Student: The target is a DUF1062 domain-containing protein from Paenibacillaceae, possibly just one domain of it. Its site consists mostly of strands and loops, and we begin with a 63-residue minibinder.

Target: MSYTIQCQIVAQEPPKVEHHCQACKKSAEFYCSEKFRVNAQQKHIDVWLIYKCVYCDSTWNLPVISRVRIGGIDKNLYQKFMNNDRETAWTYAFQIERLRKLCNSVNTNIKYTTVSKPIKLESGDVTIHLVSPYKFDLRLDKLLVQVLGISRSKLYQMVEGGRIRTKPQVSIKHKIKHDVEITIKGEASNITF

Starting binder: MSGEDREVSLEEFLAEAREMGMSESFLAAVRRRQPNQRFIMSNRRALRRFIRTLYDAYRRYFA

Predicted starting complex, target first:
Amino acid sequence: MSYTIQCQIVAQEPPKVEHHCQACKKSAEFYCSEKFRVNAQQKHIDVWLIYKCVYCDSTWNLPVISRVRIGGIDKNLYQKFMNNDRETAWTYAFQIERLRKLCNSVNTNIKYTTVSKPIKLESGDVTIHLVSPYKFDLRLDKLLVQVLGISRSKLYQMVEGGRIRTKPQVSIKHKIKHDVEITIKGEASNITF
Amino acid sequence: MSGEDREVSLEEFLAEAREMGMSESFLAAVRRRQPNQRFIMSNRRALRRFIRTLYDAYRRYFA
């Protein structure tokens, strides 16, 4: 018997960035405030996502939209900026490659929780579809420990026993950035991959 | 005062969720499914936002 489960990955916060803090007079960590600054002057729109120093709360503004004519921006998107839409803020805050170009560094150790129906390996083989609304580096072994509720030692025993397959094929010790399908042979199965 | 992340215990998480009016069924589900989850948050605002996000995800996937 086999069954399929969706597993949603829920990040706890957007990644923090390292940037110079003028008030602290040194490089410091900044967190995403999830608020935008919008300026509409001379028929152009500028938008920034506001970041705050973790120590002194001084502001650093991440450029989001620079000098775009008013007619060149989607009206719904503009309203999301004006209303500090959280999902919109997170979309920009998870553009890690872009952040690396604008900051000293990006903290890619992103804490997350998984949400799925219970997984019962005694009930048969399971296929897990990982769904992540925001792309960031994930260690599959750490994720599977959480999702399956097993020890790292047990997980690696299962891997060595040929009970785990991923699509696309990746080492469970490596970081991934995309949705992954994971198939795990149940405890009653002696069939391997 | 440090501006670094701090660990939020499961009991602190559940207490905050209860203050936000989250259902007892949600609180029980979190306790049952995530007894060893470490919650690491920059501040209380981040904690409350994460609680709401998790509550919404729970309702979508367990309803």
């Amino acid at each position: 018997m086999s069954y399929t489960i969706q597993c949603q990955i829920v990040a706890q916060e957007p990644p923090k960035v390292e940037h110079h803090c003028q008030a602290c007079k040194k490089s410091a960590e900044f967190y995403c405030s999830e608020k935008f600054r919008v300026n509409a002057q001379q028929k152009h729109i500028d938008v920034w996502l506001i970041y705050k120093c973790v120590y002194c709360d001084s502001t650093w503004n991440l450029p989001v939209i620079s000098r775009v004519r008013i007619g060149g921006i989607d009206k719904n998107l503009y309203q999301k900026f004006m209303n500090n839409d959280r999902e919109t803020a997170w979309t920009y805050a998870f553009q890690i490659e872009r952040l690396r170009k604008l900051c000293n560094s990006v903290n890619t150790n992103i804490k997350y929780t998984t949400v799925s129906k219970p997984i019962k390996l005694e009930s048969g083989d399971v296929t897990i579809h990982l769904v992540s609304p925001y792309k960031f580096d994930l260690r599959l072994d750490k994720l599977l420990v959480q999702v399956l509720g097993i020890s790292r030692s047990k997980l690696y025993q299962m891997v060595e026993g040929g009970r785990i397959r991923t699509k696309p094929q990746v080492s469970i010790k490596h970081k991934i950035k995309h949705d992954v399908e994971i198939t795990i042979k149940g405890e009653a199965s002696n069939i391997t991959f | 005062m440090s501006g670094e992340d701090r660990e939020v215990s499961l009991e602190e998480f559940l207490a905050e969720a209860r203050e936000m009016g989250m259902s007892e069924s949600f609180l029980a589900a979190v306790r049952r499914r995530q007894p060893n989850q470490r919650f690491i948050m920059s501040n209380r605002r981040a904690l409350r936002r994460f609680i709401r996000t998790l509550y919404d995800a729970y309702r979508r996937y367990f309803a």

Tutor: Every structure and outcome here comes from computer prediction, with nothing measured in a lab. Each trial makes replacements in the best binder so far, called the template, and is compared with it.

Student: What do D5M, R49M, L54Y and Y61E do?

Tutor: Computed binding goes down. In the template, D5 and R49 form salt bridges with target K16 and E34, while Y61 rests on target V115 and L54 grazes it. The variant has no reliable pose, but removing charge pairs and putting a charge beside valine could both hurt.

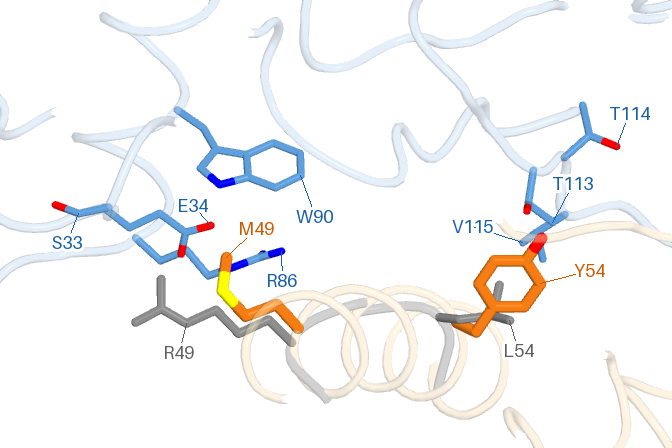
R49M and L54Y overlaid on the earlier pose, with old side chains gray, new ones orange, and target residues including E34, R86 and V115 blue. Only one of the repeated predictions is pictured each time, with dashes for its possible hydrogen bonds; the discussion ignores those that don't recur across predictions.

Student: And D5A with I40P?

Tutor: That ranks worse, with an uncertain placement. Alanine cannot keep the salt bridge to target K16. Binder I40 hydrogen-bonds through its backbone to target Q12, which proline, rigid and lacking an amide hydrogen, may disturb.

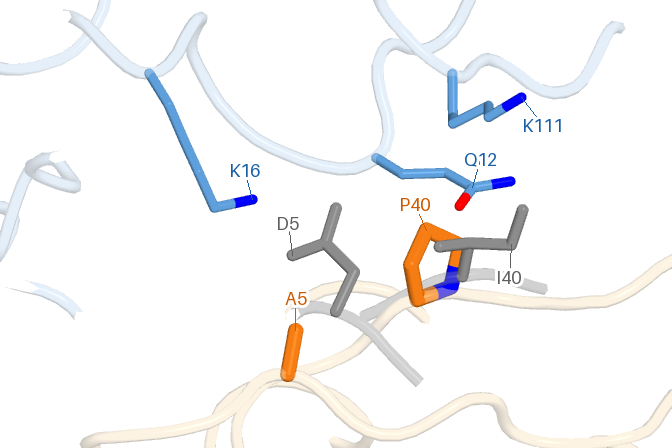
I40P and D5A with target Q12, K16 and K111.

Student: What about R33Y, F39L and Y58L?

Tutor: The rank is about the same, so the template stays. Its R33 bonds to the backbone of target S116, while F39 and Y58 only brush the target. Without a dependable new pose, contacts cannot explain the tolerance.

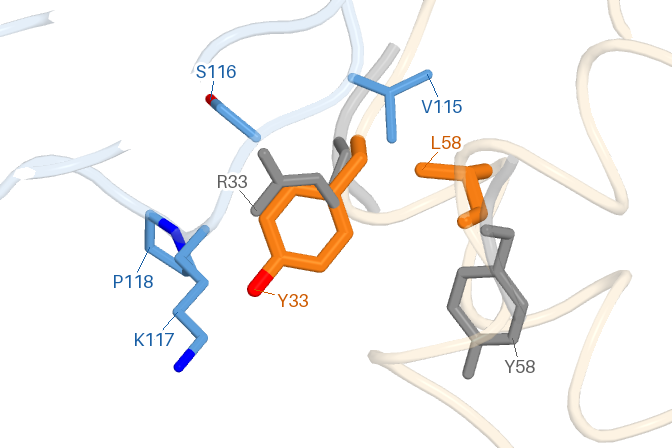
R33Y and Y58L overlaid on the earlier pose, with target V115 through P118.

Student: Suppose we try R38K and R45K.

Tutor: Computed binding hardly moves, and neither is kept. Binder R38 had a backbone bond to target Q12, and R45 sat near the similarly positive target K35. Neither lysine makes a lasting contact, so lost attraction and relieved repulsion may cancel.

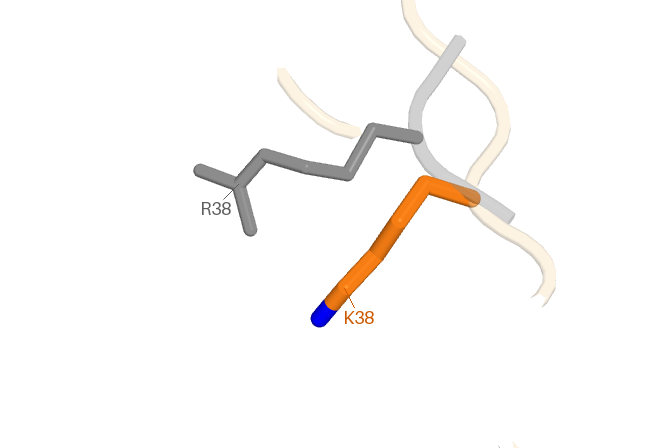
R38K, with no target residue near enough to draw.

Student: How do E4V, R49T and F50L fare?

Tutor: They are predicted to diminish binding. Binder E4 had no stable contact, but R49 paired with target E34 and F50 lay against target A11 and Q12. The new pose is unresolved, though losing the charge or the ring is a plausible cause.

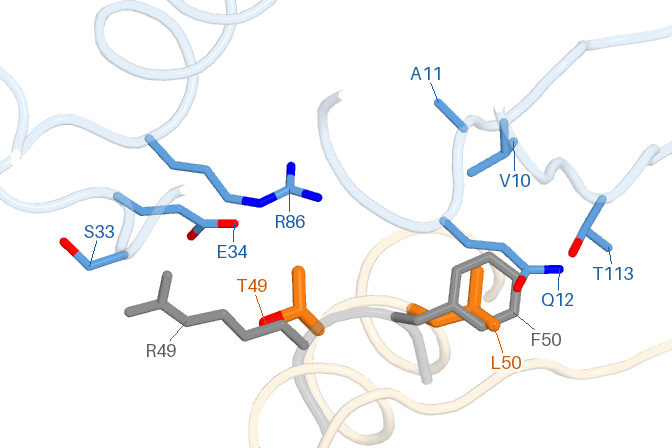
F50L and R49T with target residues including A11, Q12 and E34.

Student: What happens with F39W, Y61I and F62Y?

Tutor: Computed binding goes up, making this the template. In the binder's loop, W39 gains a hydrogen bond to target T113. On its third helix, I61 reaches target Q6, Q8, V115 and S116, where tyrosine met only V115. Binder Y62 keeps just target K117 of its predecessor's partners. Branched isoleucine may fit these strands better, though its effect is not isolated.

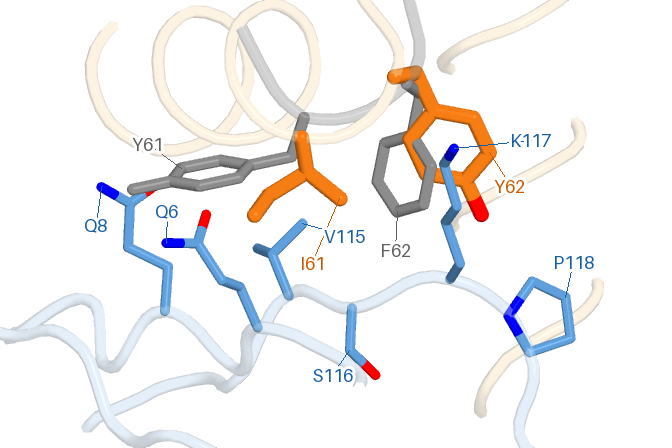
Y61I and F62Y with target Q6, Q8 and V115 through P118.

Student: And R33I, Q34M and M41Q?

Tutor: This trial ranks worse. Binder R33 now hydrogen-bonds to target T114, which isoleucine's side chain cannot do, and Q41 largely loses methionine's packing against target Q12. Binder M34 gains contact with target T113, apparently too little to compensate.

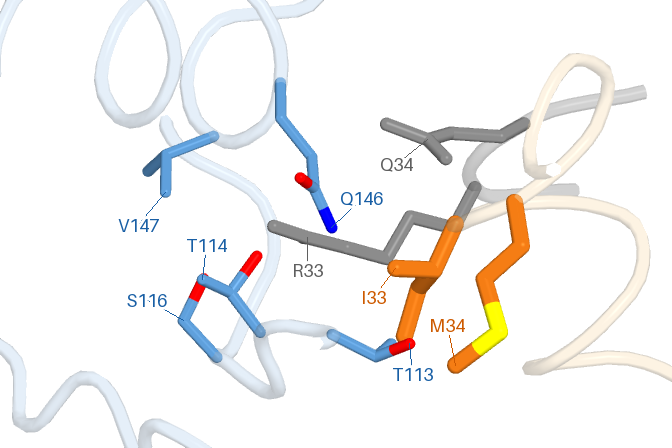
R33I and Q34M with target residues including T113, T114 and Q146.

Student: What of R49K, F50L, R60Q and Y62A?

Tutor: Computed binding drops sharply, and no trustworthy pose emerges. In the template, these third-helix residues engage target E34, V10, Q8 and K117 respectively. Altering them together probably weakens the whole helix face.

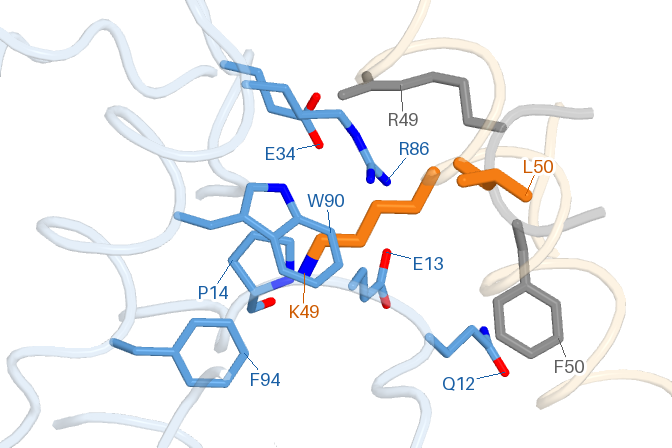
F50L and R49K overlaid on the earlier pose, with target residues including Q12, E34 and R86.

Student: How about R33Q, P35R, I40V and I61F?

Tutor: The variant ranks worse. Binder Q33 loses the bonds to target T114, while V40 keeps its backbone bond to target Q12 but leaves target K111. Binder position 35 stays out of steady contact, and F61 has isoleucine's partners, so the cost may lie at 33 or 40.

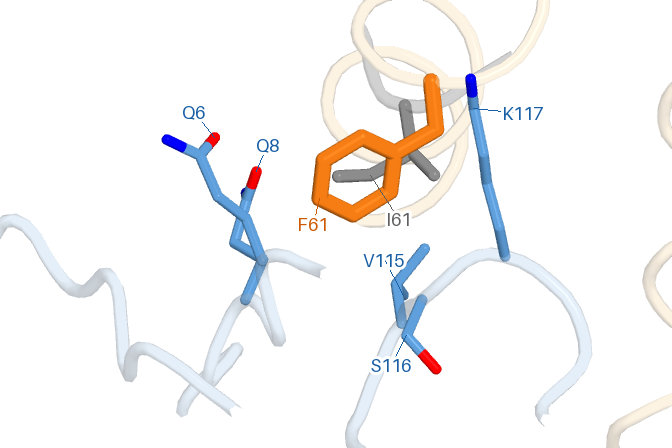
I61F with target Q6, Q8 and V115 through K117.

Student: What do E4K and L54W give?

Tutor: They are predicted to boost binding, and both enter the template. Unlike the glutamate, binder K4 forms a salt bridge with target D57 and a backbone bond with target V54. Binder W54 touches only target T113, where leucine also met V10 and V115. The new charge pair may help, as may a new bond from binder R33 to target Q146.

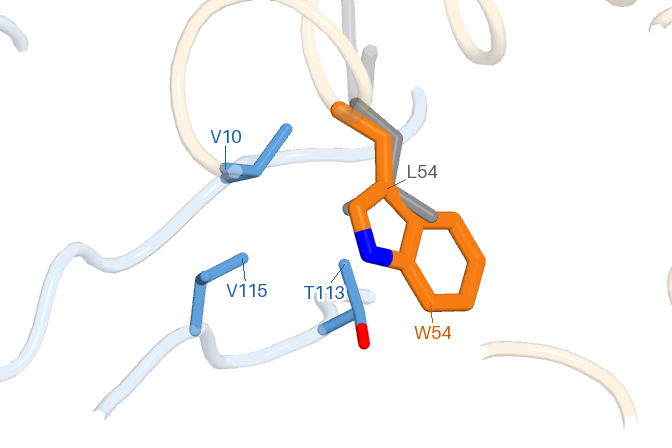
L54W with target V10, T113 and V115.

Student: And S42A with Y62F?

Tutor: Computed binding stays roughly level, so the template stands. Binder A42 loses serine's bonds to target E13. Binder F62 loses the bond to target S116 but still lies along S116, K117 and P118, suggesting the ring matters more than its hydroxyl.

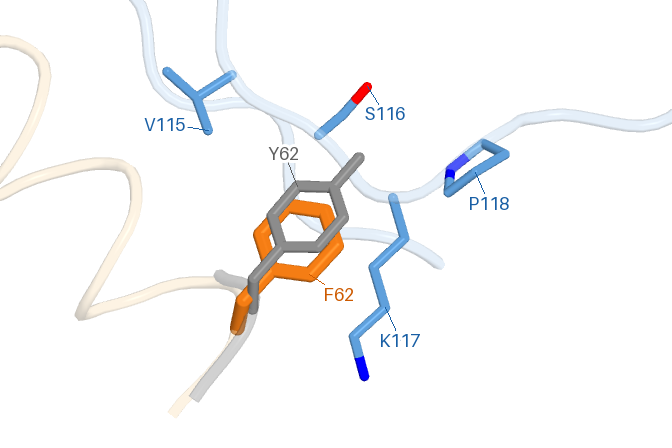
Y62F with target V115 through P118.

Student: What about A29F and Y62G?

Tutor: That ranks far worse. Binder F29 gains contact with target V115, but G62 only grazes target K117, giving up tyrosine's packing and hydrogen bond. The missing ring is a likely cause, and glycine may also fray the helix end.

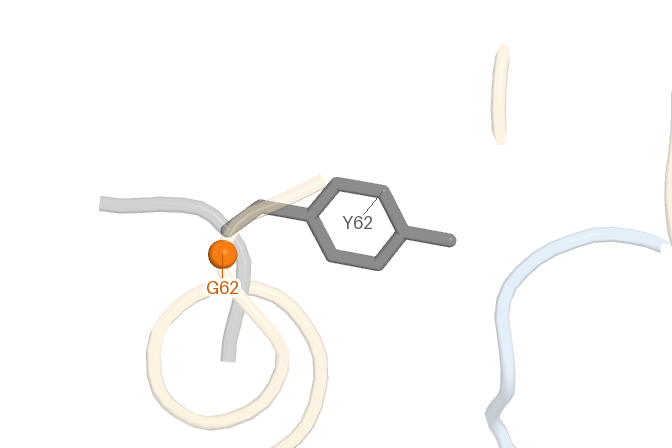
Y62G, with the old binder overlaid on the new pose and no target residue near enough to draw.

Student: How do Q34N, I40S, M41F and R52E do?

Tutor: They rank better and are carried forward. Binder S40 retains the backbone bond to target Q12, and F41 leans on Q12 as methionine did. Binder positions 34 and 52 have no stable contact before or after. Binder S42 newly meets target Y31, but otherwise the contacts explain little.

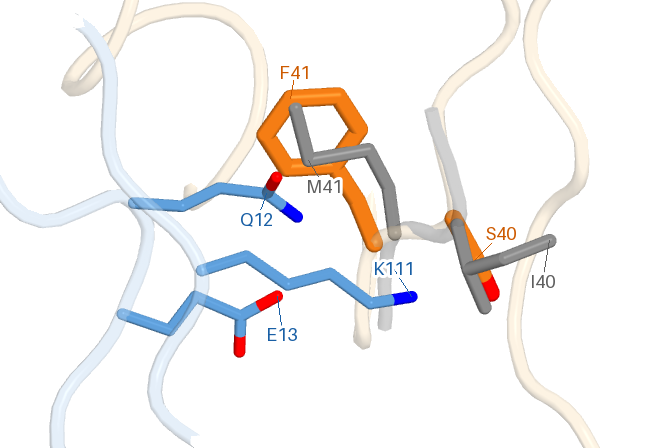
I40S and M41F with target Q12, E13 and K111.

Student: Then F41Y, N43Q and R60H?

Tutor: These are predicted to diminish binding greatly. In the template, F41 rests on target Q12, N43 skims target Y31 and R60 bonds to target Q8. Histidine may be too short for that bond, but there is no reliable pose to check.

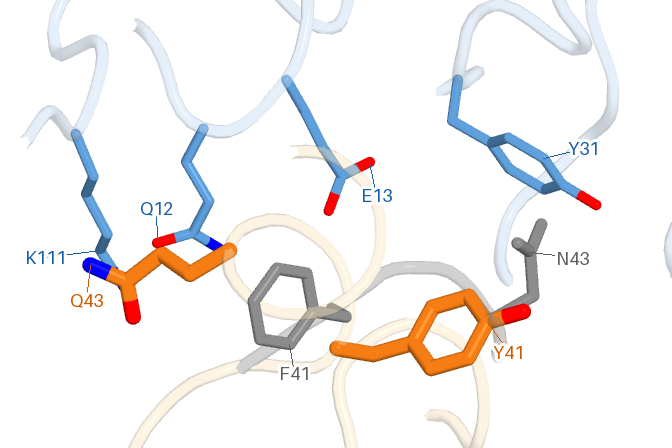
N43Q and F41Y overlaid on the earlier pose, with target Q12, E13, Y31 and K111.

Student: What follows from M1V, F41M, R45K and W54Q?

Tutor: Computed binding goes far down. Binder Q54 touches target V10 instead of T113, and V1 mostly loses target Y55. Binder M41 still meets target Q12, and K45 remains near target K35. Losing tryptophan's bulk may contribute, along with binder S42 letting go of target E13 and Y31.

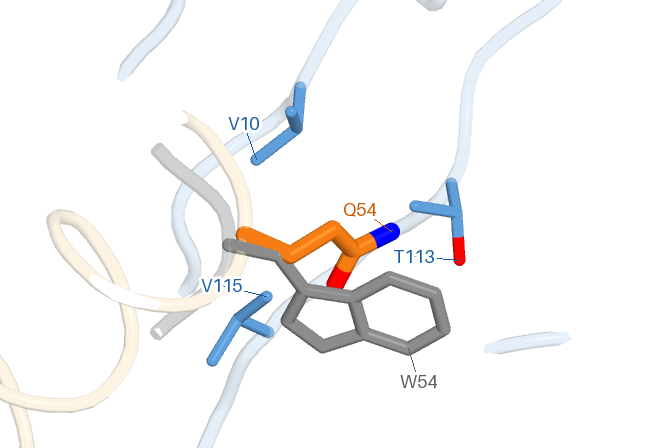
W54Q with target V10, T113 and V115.

Student: And F50N with Y62T?

Tutor: The pair ranks far worse and cannot be placed with confidence. Binder F50 covered target V10, A11, Q12 and T113, while Y62 lay against target S116 and K117. Small polar side chains probably cannot replace those broad surfaces.

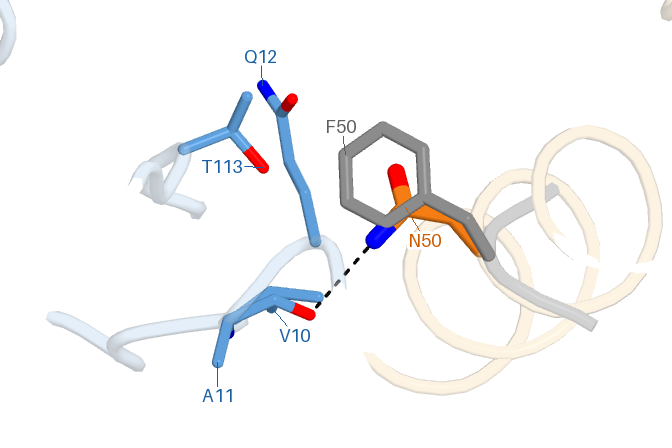
F50N with target V10, A11, Q12 and T113.

Student: What do G3F and E19R do?

Tutor: Computed binding goes up, and both are kept. Binder G3 only brushed target V54 and Y55, E19 had no steady partner, and neither new residue has one. Binder K4 now packs against target V54 and Y55, while D5 loses its bridge to target K16. Any benefit appears indirect.

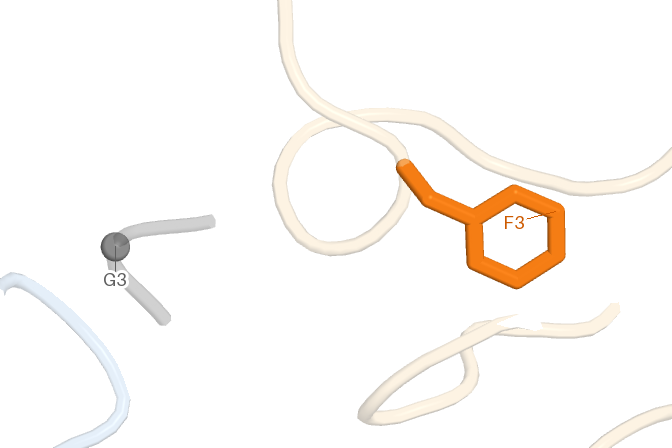
G3F, with the old binder overlaid on the new pose and no target residue near enough to draw.

Student: Which design is best overall?

Tutor: This latest template, which ranks far better than the start and has a confidently predicted interface. It carries G3F, E4K, E19R, Q34N, F39W, I40S, M41F, R52E, L54W, Y61I and F62Y.

Final binder: MSFKDREVSLEEFLAEARRMGMSESFLAAVRRRNPNQRWSFSNRRALRRFIETWYDAYRRIYA

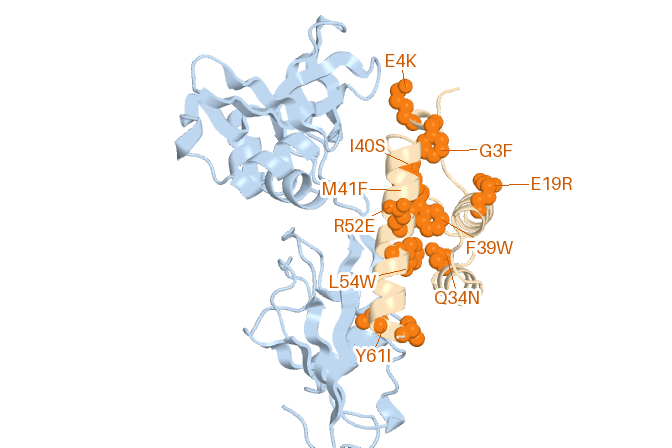
The final complex, with the target pale blue, the binder pale orange and side chains that differ from the start as orange spheres.

Student: So what does this target want from a binder?

Tutor: Since replacements always come in groups, each preference is an inference. The predictions favor a helix laying large side chains across the target's strands: F50 against target V10 through Q12, W54 against target T113, I61 against target Q8 and V115, and tyrosine or phenylalanine at 62 against target S116 and K117. Alongside them, long arginines at binder 49 and 60 reach target E34 and Q8.

Outside that helix, they favor binder R33 hydrogen-bonding to target T113 and Q146, and K4 beside target V54 and Y55. Target Q12 is held by binder F41 and the backbone of position 40.

The predictions argue against shrinking binder 50 or 62, since every trial that removes either ring ranks worse. Trials replacing R49 or R60 also all lose. On thinner evidence, they disfavor proline at binder 40, glutamine at 41 or 54, and glutamate at 61.